Side-chain replacements in a minibinder designed against cingulin

A helical surface that mixes hydrophobic and charged side chains poses a double problem for a binder, which must cover the nonpolar groups without taking water away from charges that have no other partner. The site examined here, on a Streptococcus protein designated cingulin, was of this kind, with leucines and phenylalanines lying among glutamates and arginines.

The target sequence was: MESDVIWERIRKREQELFDLEDDYNQEKNKIEARQEDLEQRQNALKLLIEREQEEMRCFLSRHSLDYDAALSFFQELDQLQEESFYQYRQEMDQLFQQEERLSQQYRTDLYRLEDTISQLRRDYSNGLE

The starting binder, 63 residues long, was: MDIKKELKAISDAREAIEKAFIEKKKDDDDDDDDDPFMKFFEGLIAVLISAHRDLIRKIFKKE

A model of the two together, with the target as the first chain:
């Protein structure tokens, strides 16, 4: 194989190496941005539910009503908070797994591409002889 | 995060519930049977619960 052809293949693979890392970093950043967004949303929801329960307690006190007058409200908001936390945990776990799969695929693709480049560089050196 | 509309709806619903409750209680001040009043109150609570449920769906929407 002519040395110019081998050299061009090396250059092509080295560009693929750069693109592979760039693609990995872009996908990783998207996953981590989603994780942060979900965390912020869950924190905001937790504070909202706690505020709404406190507001209902204040309402009952202002009107001399017993806690049991709004028992369904407190029970349903507690259940909604538990359900939202469970959903949040499930989505966060899925994103952590997705990031791990992305990292494993990147390492696999990187090693394969580096091996290809190493073989091409050996072939290039042998062709010069 | 675009939840300002949903938060306002919850706040507006709470204010409407308190205003309606005050007006309803003023009309029923001497009534010994509170069952119709409590059914009215339970209806207002259900509206507030529904508004919170709608907000939670928006927060965790997967689209």

All structures and outcomes were computed rather than measured, with each effect inferred by comparing predicted interfaces. Each variant was made from the best design so far, called the template, and every replacement was in the binder.

The combination of R14K in helix 1 with L48Q and L55V in helix 2 was predicted to reduce binding. Neither the starting design nor this variant could be placed reliably on the target, so no contacts were available to explain the difference. The starting design remained the template.

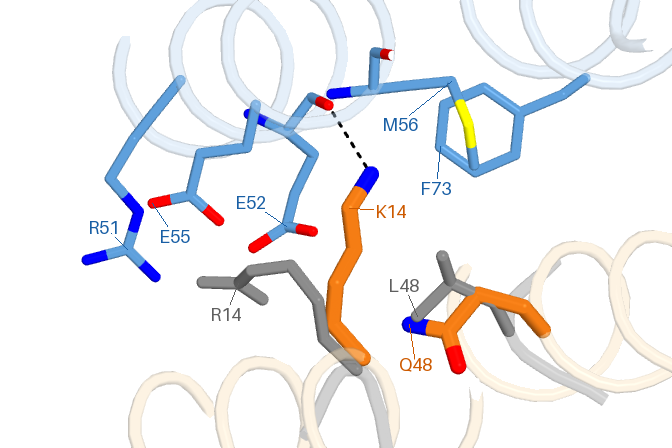
Binder replacements R14K and L48Q near target R51, E52, E55, M56 and F73, with old side chains in gray, new ones in orange and target residues in blue. These views use one predicted model apiece and draw its polar contacts as dashes; the text counts only contacts that most of the models share.

Compared with the template, the binder carrying H52I in helix 2 showed a large gain in predicted affinity. With histidine the binding geometry had been uncertain, whereas isoleucine rested against target E52 and L77 in a defined complex. A branched hydrocarbon probably suited the leucine and the aliphatic stem of the glutamate better than a polar ring needing hydrogen-bond partners. H52I was carried forward.

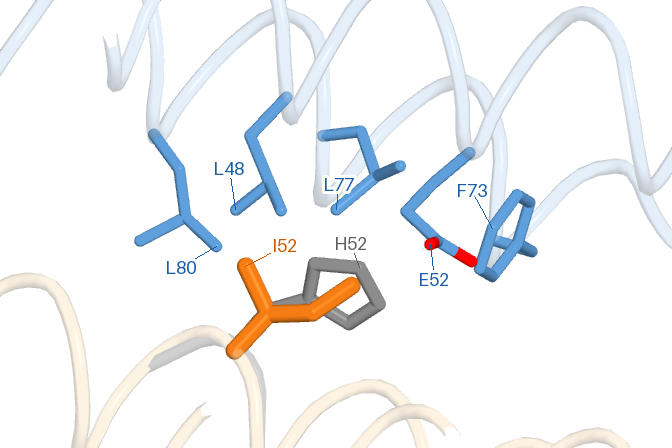
Binder replacement H52I among target L48, E52, F73, L77 and L80.

With K25N, I59W and K62D, the binder was predicted to hold the target about as tightly as the template did. Position 25 in helix 1 lost its hydrogen bond to target H63. In helix 2, W59 kept the isoleucine's backbone hydrogen bond to target R41 and its packing against R41 and L45, and also reached A44. Loop position 62 had no lasting contact in either form. The larger ring brought no evident net benefit in this combination, and the template was kept.

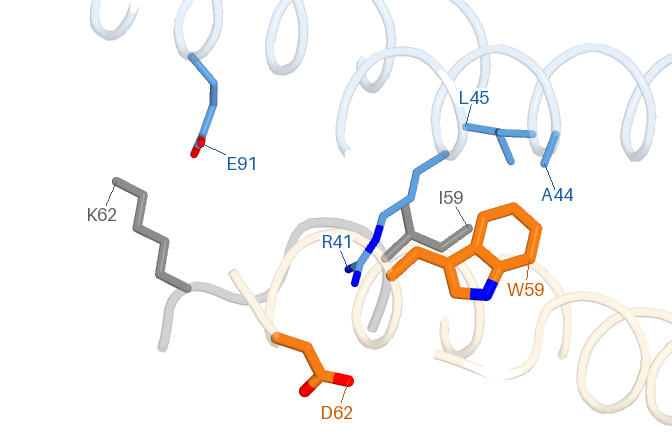
Binder replacements I59W and K62D with target R41, A44, L45 and E91.

For I10K in helix 1, the computed change in binding was a large decrease. The isoleucine had lain against target L48 and E52, and with lysine the complex was no longer well defined. Although lysine might have paired with the glutamate, the cost of placing a charge against leucine probably dominated. I10 was retained.

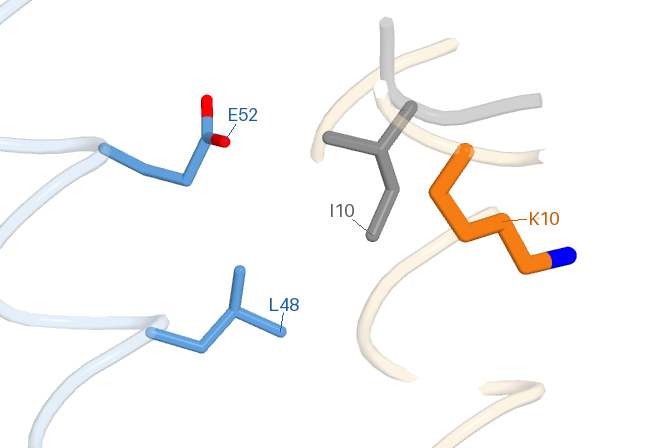
Binder replacement I10K beside target L48 and E52.

Relative to the template, I49H in helix 2 made the design a poorer predicted binder. Isoleucine had packed against target F73 and E76, but histidine left both and touched L80 instead. Contacts also shifted elsewhere, with binder F21 losing target L65. The loss of nonpolar cover over target F73 was a plausible cause, and the replacement was dropped.

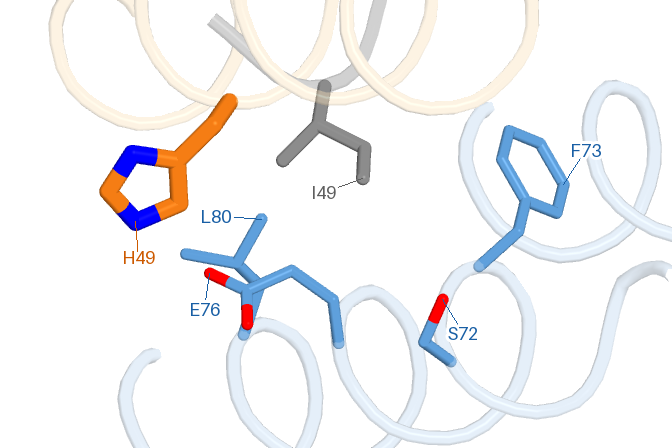
Binder replacement I49H with target S72, F73, E76 and L80.

Following I10V, I59D and F60V, the binder was expected to bind far more weakly, and its position on the target became uncertain. In the template, loop residue F60 had spanned target L38, L45, S84, Q87 and Y88, while I10 met target L48 and E52, and I59 met target R41 and L45. The variant shrank two hydrophobic side chains and put a charge beside a leucine. Any of these changes could have been responsible, and none was kept.

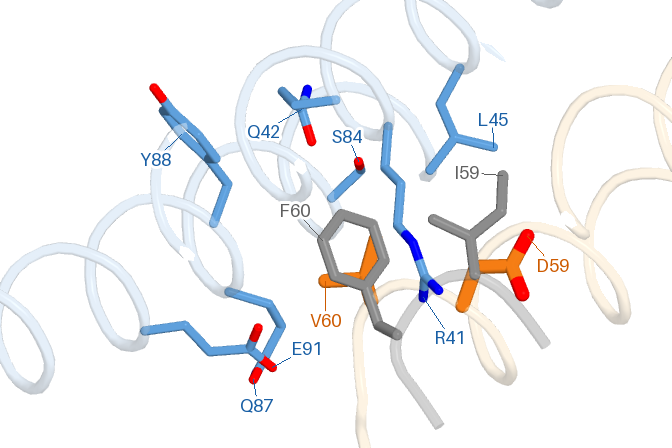
Binder replacements F60V and I59D near target R41, L45, S84, Q87 and Y88.

Together, I45Q and I56V in helix 2 were predicted to enhance binding greatly. Binder I45 had touched only target F73, whereas glutamine kept that contact, added A70 and hydrogen-bonded to the backbone of A69. Binder V56 preserved the packing against target L45 and L80 and added S84. Elsewhere, binder F41 gained target M56 and L60, and binder I52 gained target L80. The amide and the smaller valine may have let the helix seat more closely, though their contributions were not separated. Both entered the template.

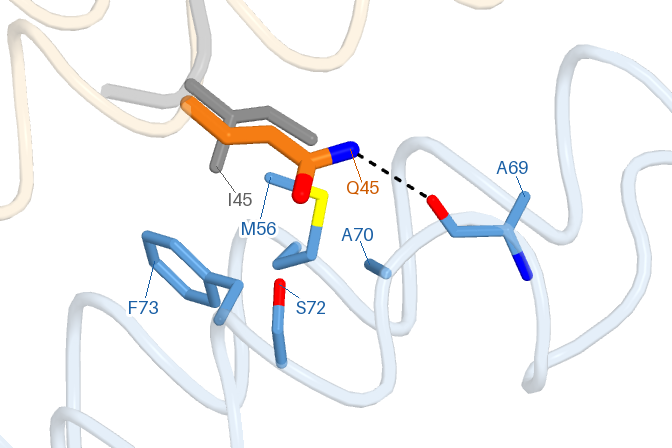
Binder replacement I45Q with target M56, A69, A70, S72 and F73.

Against this new template, the binder carrying R14Y in helix 1 showed a loss of predicted affinity. Arginine had formed salt bridges with target E52 and E55, despite lying near the positive R51. Tyrosine hydrogen-bonded to target E52 and packed against E55, but these neutral contacts apparently did not make up for the charge pairing. R14 was retained.

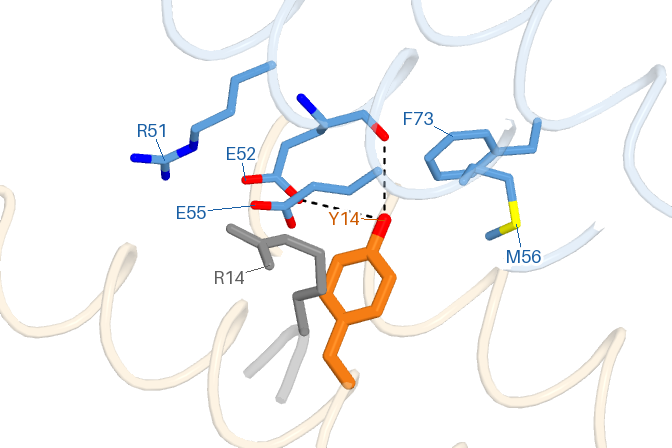
Binder replacement R14Y near target R51, E52 and E55.

With M38L and Q45R in helix 2, the modelled binder held the target more loosely. Methionine had touched target A69, while leucine found no regular partner. Arginine formed a salt bridge with target E76 but gave up the glutamine's hydrogen bond to A69 and its packing against A70 and F73. Binder I52 also lost target E52 and L77. The new ion pair seemed a poor exchange for that close fit, and neither replacement was kept.

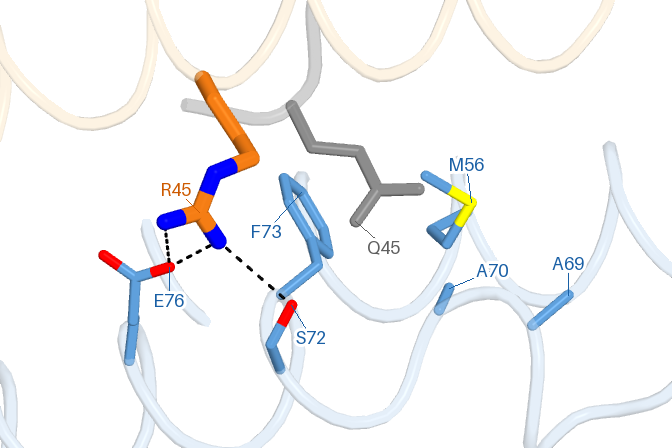
Binder replacement Q45R with target A69, A70, F73 and E76.

For M38Q with E63D, the computed change in binding was essentially nil. Position 38 again lost target A69, while the terminal aspartate formed a salt bridge with target R41, which the glutamate had only grazed. The effects may have cancelled, or both may have been small, as is common for ion pairs at a mobile chain end. The template was unchanged.

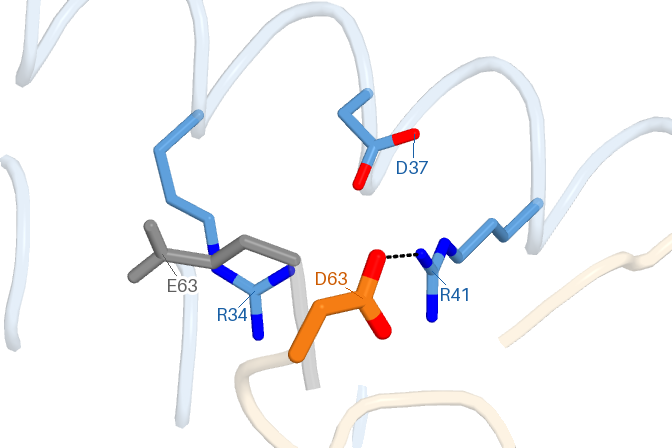
Binder replacement E63D with target R34, D37 and R41.

Relative to the template, I3K, E18Q and F21Y in helix 1 gave a poorer predicted binder. Position 3 exchanged packing against target R41 for a glancing contact with Q40. Position 18 shed an unfavorable charge near target E55 but also lost F59. Binder F21 had nestled among target F59, H63 and L65, whereas tyrosine hydrogen-bonded to target E52, suggesting that the helix had shifted. No single cause was isolated, and the set was discarded.

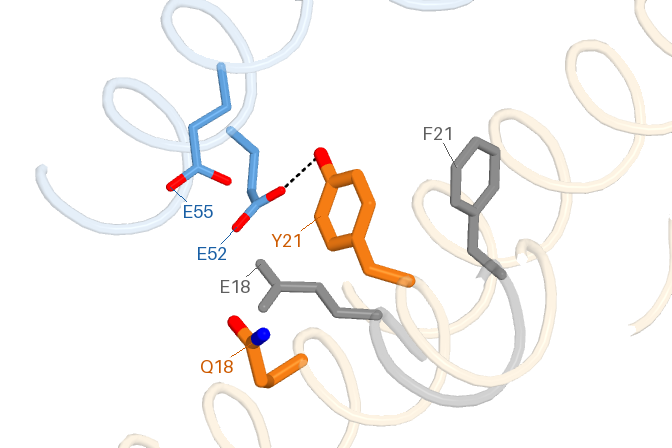
Binder replacements F21Y and E18Q near target E52 and E55, with the old binder superimposed on the new pose.

Following I3V and F41Q, the binder was expected to bind more weakly. Valine maintained the contact with target R41. In helix 2, however, F41 had been surrounded by target M56, F59, L60 and A69, and glutamine engaged none of them consistently. Vacating this hydrophobic patch was the likelier cause, although the two replacements were made together. Neither was adopted.

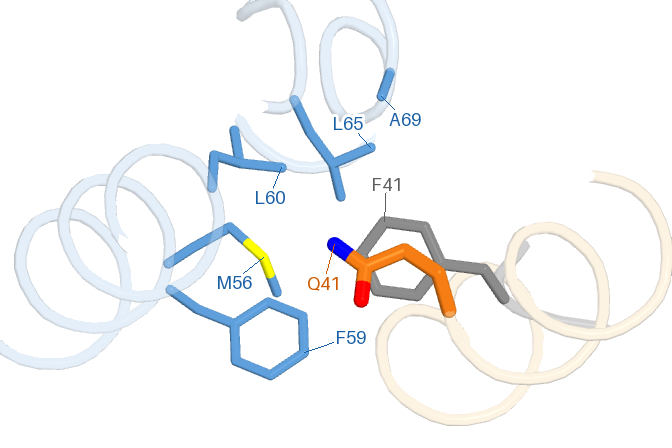
Binder replacement F41Q with target M56, F59, L60, L65 and A69.

The set I3K, R14Y and F41L was predicted to reduce binding severely, and it left no dependable model of the complex. It put a positive charge where the binder had touched target R41, removed the arginine that paired with target E52 and E55, and shrank the side chain facing the patch around target F59. R14Y had already been unfavorable alone, so the cost of leucine at position 41 remained unknown. The template was kept.

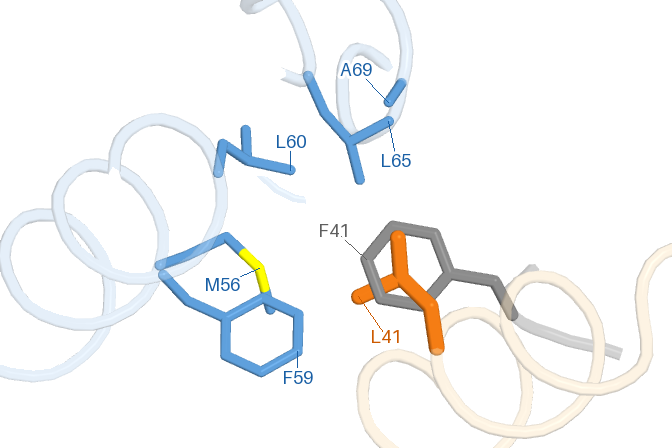
Binder replacement F41L with target M56, F59, L60, L65 and A69.

Compared with the template, the binder carrying F37L, K58G and I59A in helix 2 showed a gain in predicted affinity. Positions 37 and 58 had no persistent target contact before or after. A59 kept the backbone hydrogen bond to target R41 and the contact with L45, but no longer packed against R41. Elsewhere, binder R57 gained a salt bridge with target E83, and a backbone hydrogen bond to target R41 appeared at binder M1 as one disappeared at K61. The benefit may therefore have come indirectly, from a resettling of this end of the binder. All three replacements were carried forward.

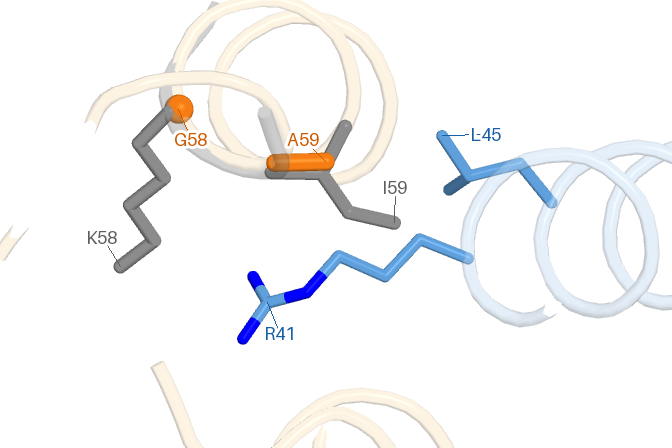
Binder replacements I59A and K58G beside target R41 and L45.

For I3K with E6M in helix 1, the computed change in binding was a large decrease. Local contacts did little to explain it, since I3 had only brushed target A44, and K3, E6 and M6 had no stable partners on the target. Binder I10 did lose target L48 and E52, and binder M1 its hydrogen bond to target R41, so the start of the helix may have been displaced. The pair was rejected.

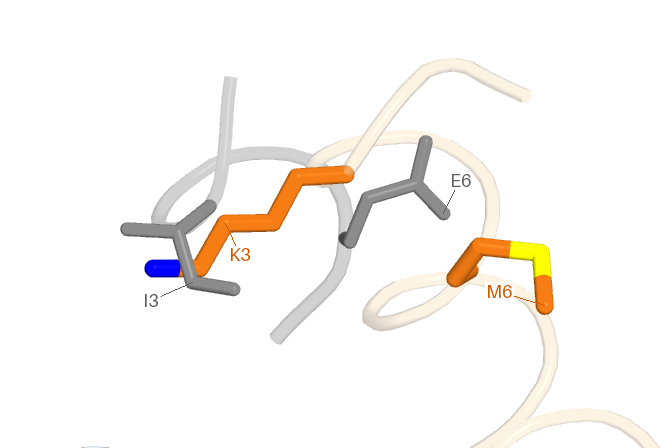
Binder replacements I3K and E6M, with the old binder superimposed on the new pose and no target residue near enough to be drawn.

Relative to the template, F41N alone made the design a far poorer predicted binder. Phenylalanine had contacted target M56, F59, L60 and A69, while asparagine reached only F59, and binder E18 and F21 both lost their hold on that ring. A short polar amide presumably could not fill the nonpolar patch, in agreement with the earlier variant containing F41Q. F41 was retained.

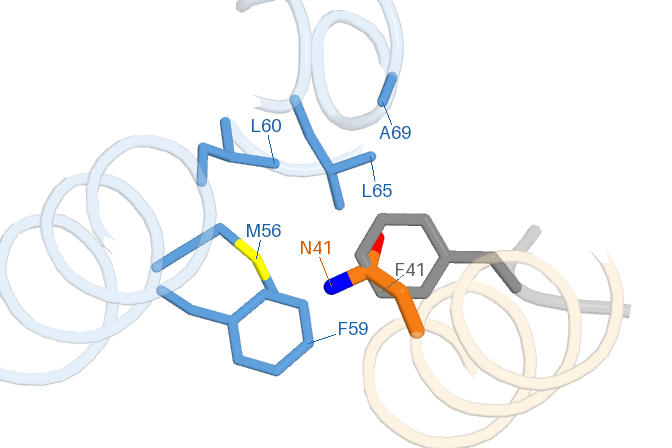
Binder replacement F41N with target M56, F59, L60, L65 and A69.

Following F41N combined with E63D, the binder was expected to bind far more weakly than the template. Asparagine again touched only target F59. Position 63 stayed free of the target with either acid, so the salt bridge seen earlier with target R41 did not recur. Given its effect alone, F41N probably accounted for the loss. Neither replacement was kept.

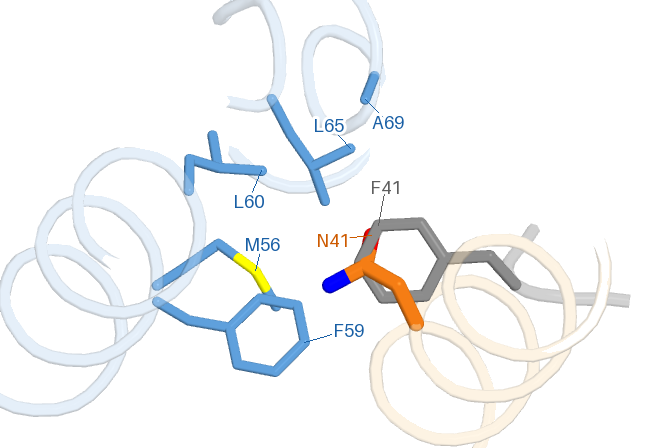
Binder replacement F41N, in the variant also carrying E63D, with target M56, F59, L60, L65 and A69.

The replacement L48A in helix 2 was predicted to reduce binding greatly. Leucine had leaned on target F73, which the methyl group of alanine scarcely reached. Binder I10 also lost target L48, and binder M1 its hydrogen bond to target R41. The leucine's bulk probably both covered the aromatic ring and helped hold the binder's helices in position. The replacement was not adopted.

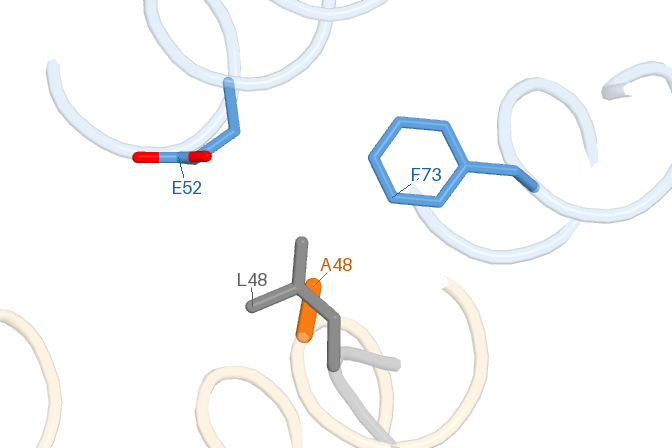
Binder replacement L48A beside target E52 and F73.

The best design overall carried F37L, I45Q, H52I, I56V, K58G and I59A. It was predicted to bind far better than the starting design, and its interface was modelled with confidence.

Its sequence was: MDIKKELKAISDAREAIEKAFIEKKKDDDDDDDDDPLMKFFEGLQAVLISAIRDLVRGAFKKE

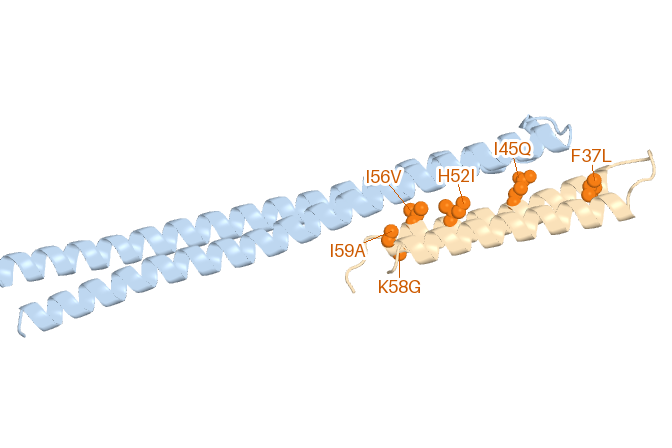
The whole final complex, with the target in pale blue, the binder in pale orange and the side chains that differ from the start as orange spheres.

Taken together, the predictions favored a largely hydrophobic face on helix 2. Single replacements supported isoleucine at binder position 52, facing target E52, L77 and L80; phenylalanine at 41, against target M56, F59, L60 and A69; and leucine at 48 and isoleucine at 49, over target F73. Glutamine at 45, bonded to the backbone of target A69, was favored jointly with valine at 56, as were the small residues at 58 and 59 jointly with leucine at 37. On helix 1, the predictions preferred isoleucine at 10, against target L48, and arginine at 14, beside target E52 and E55. Binder F21 and F60 supplied aromatic packing at opposite ends of the site, although neither was replaced alone, and binder R53 and R57, which were never varied, paired with target E76 and E83.

The predictions argued against polar or charged side chains at binder positions 10, 41, 49 and 52, against shortening binder L48, and against exchanging the charge of R14 for an aromatic ring. Every variant with lysine at position 3 also fared worse, though always alongside other replacements. New salt bridges and hydrogen bonds did not guarantee a predicted gain, and were favored where the main hydrophobic packing remained intact.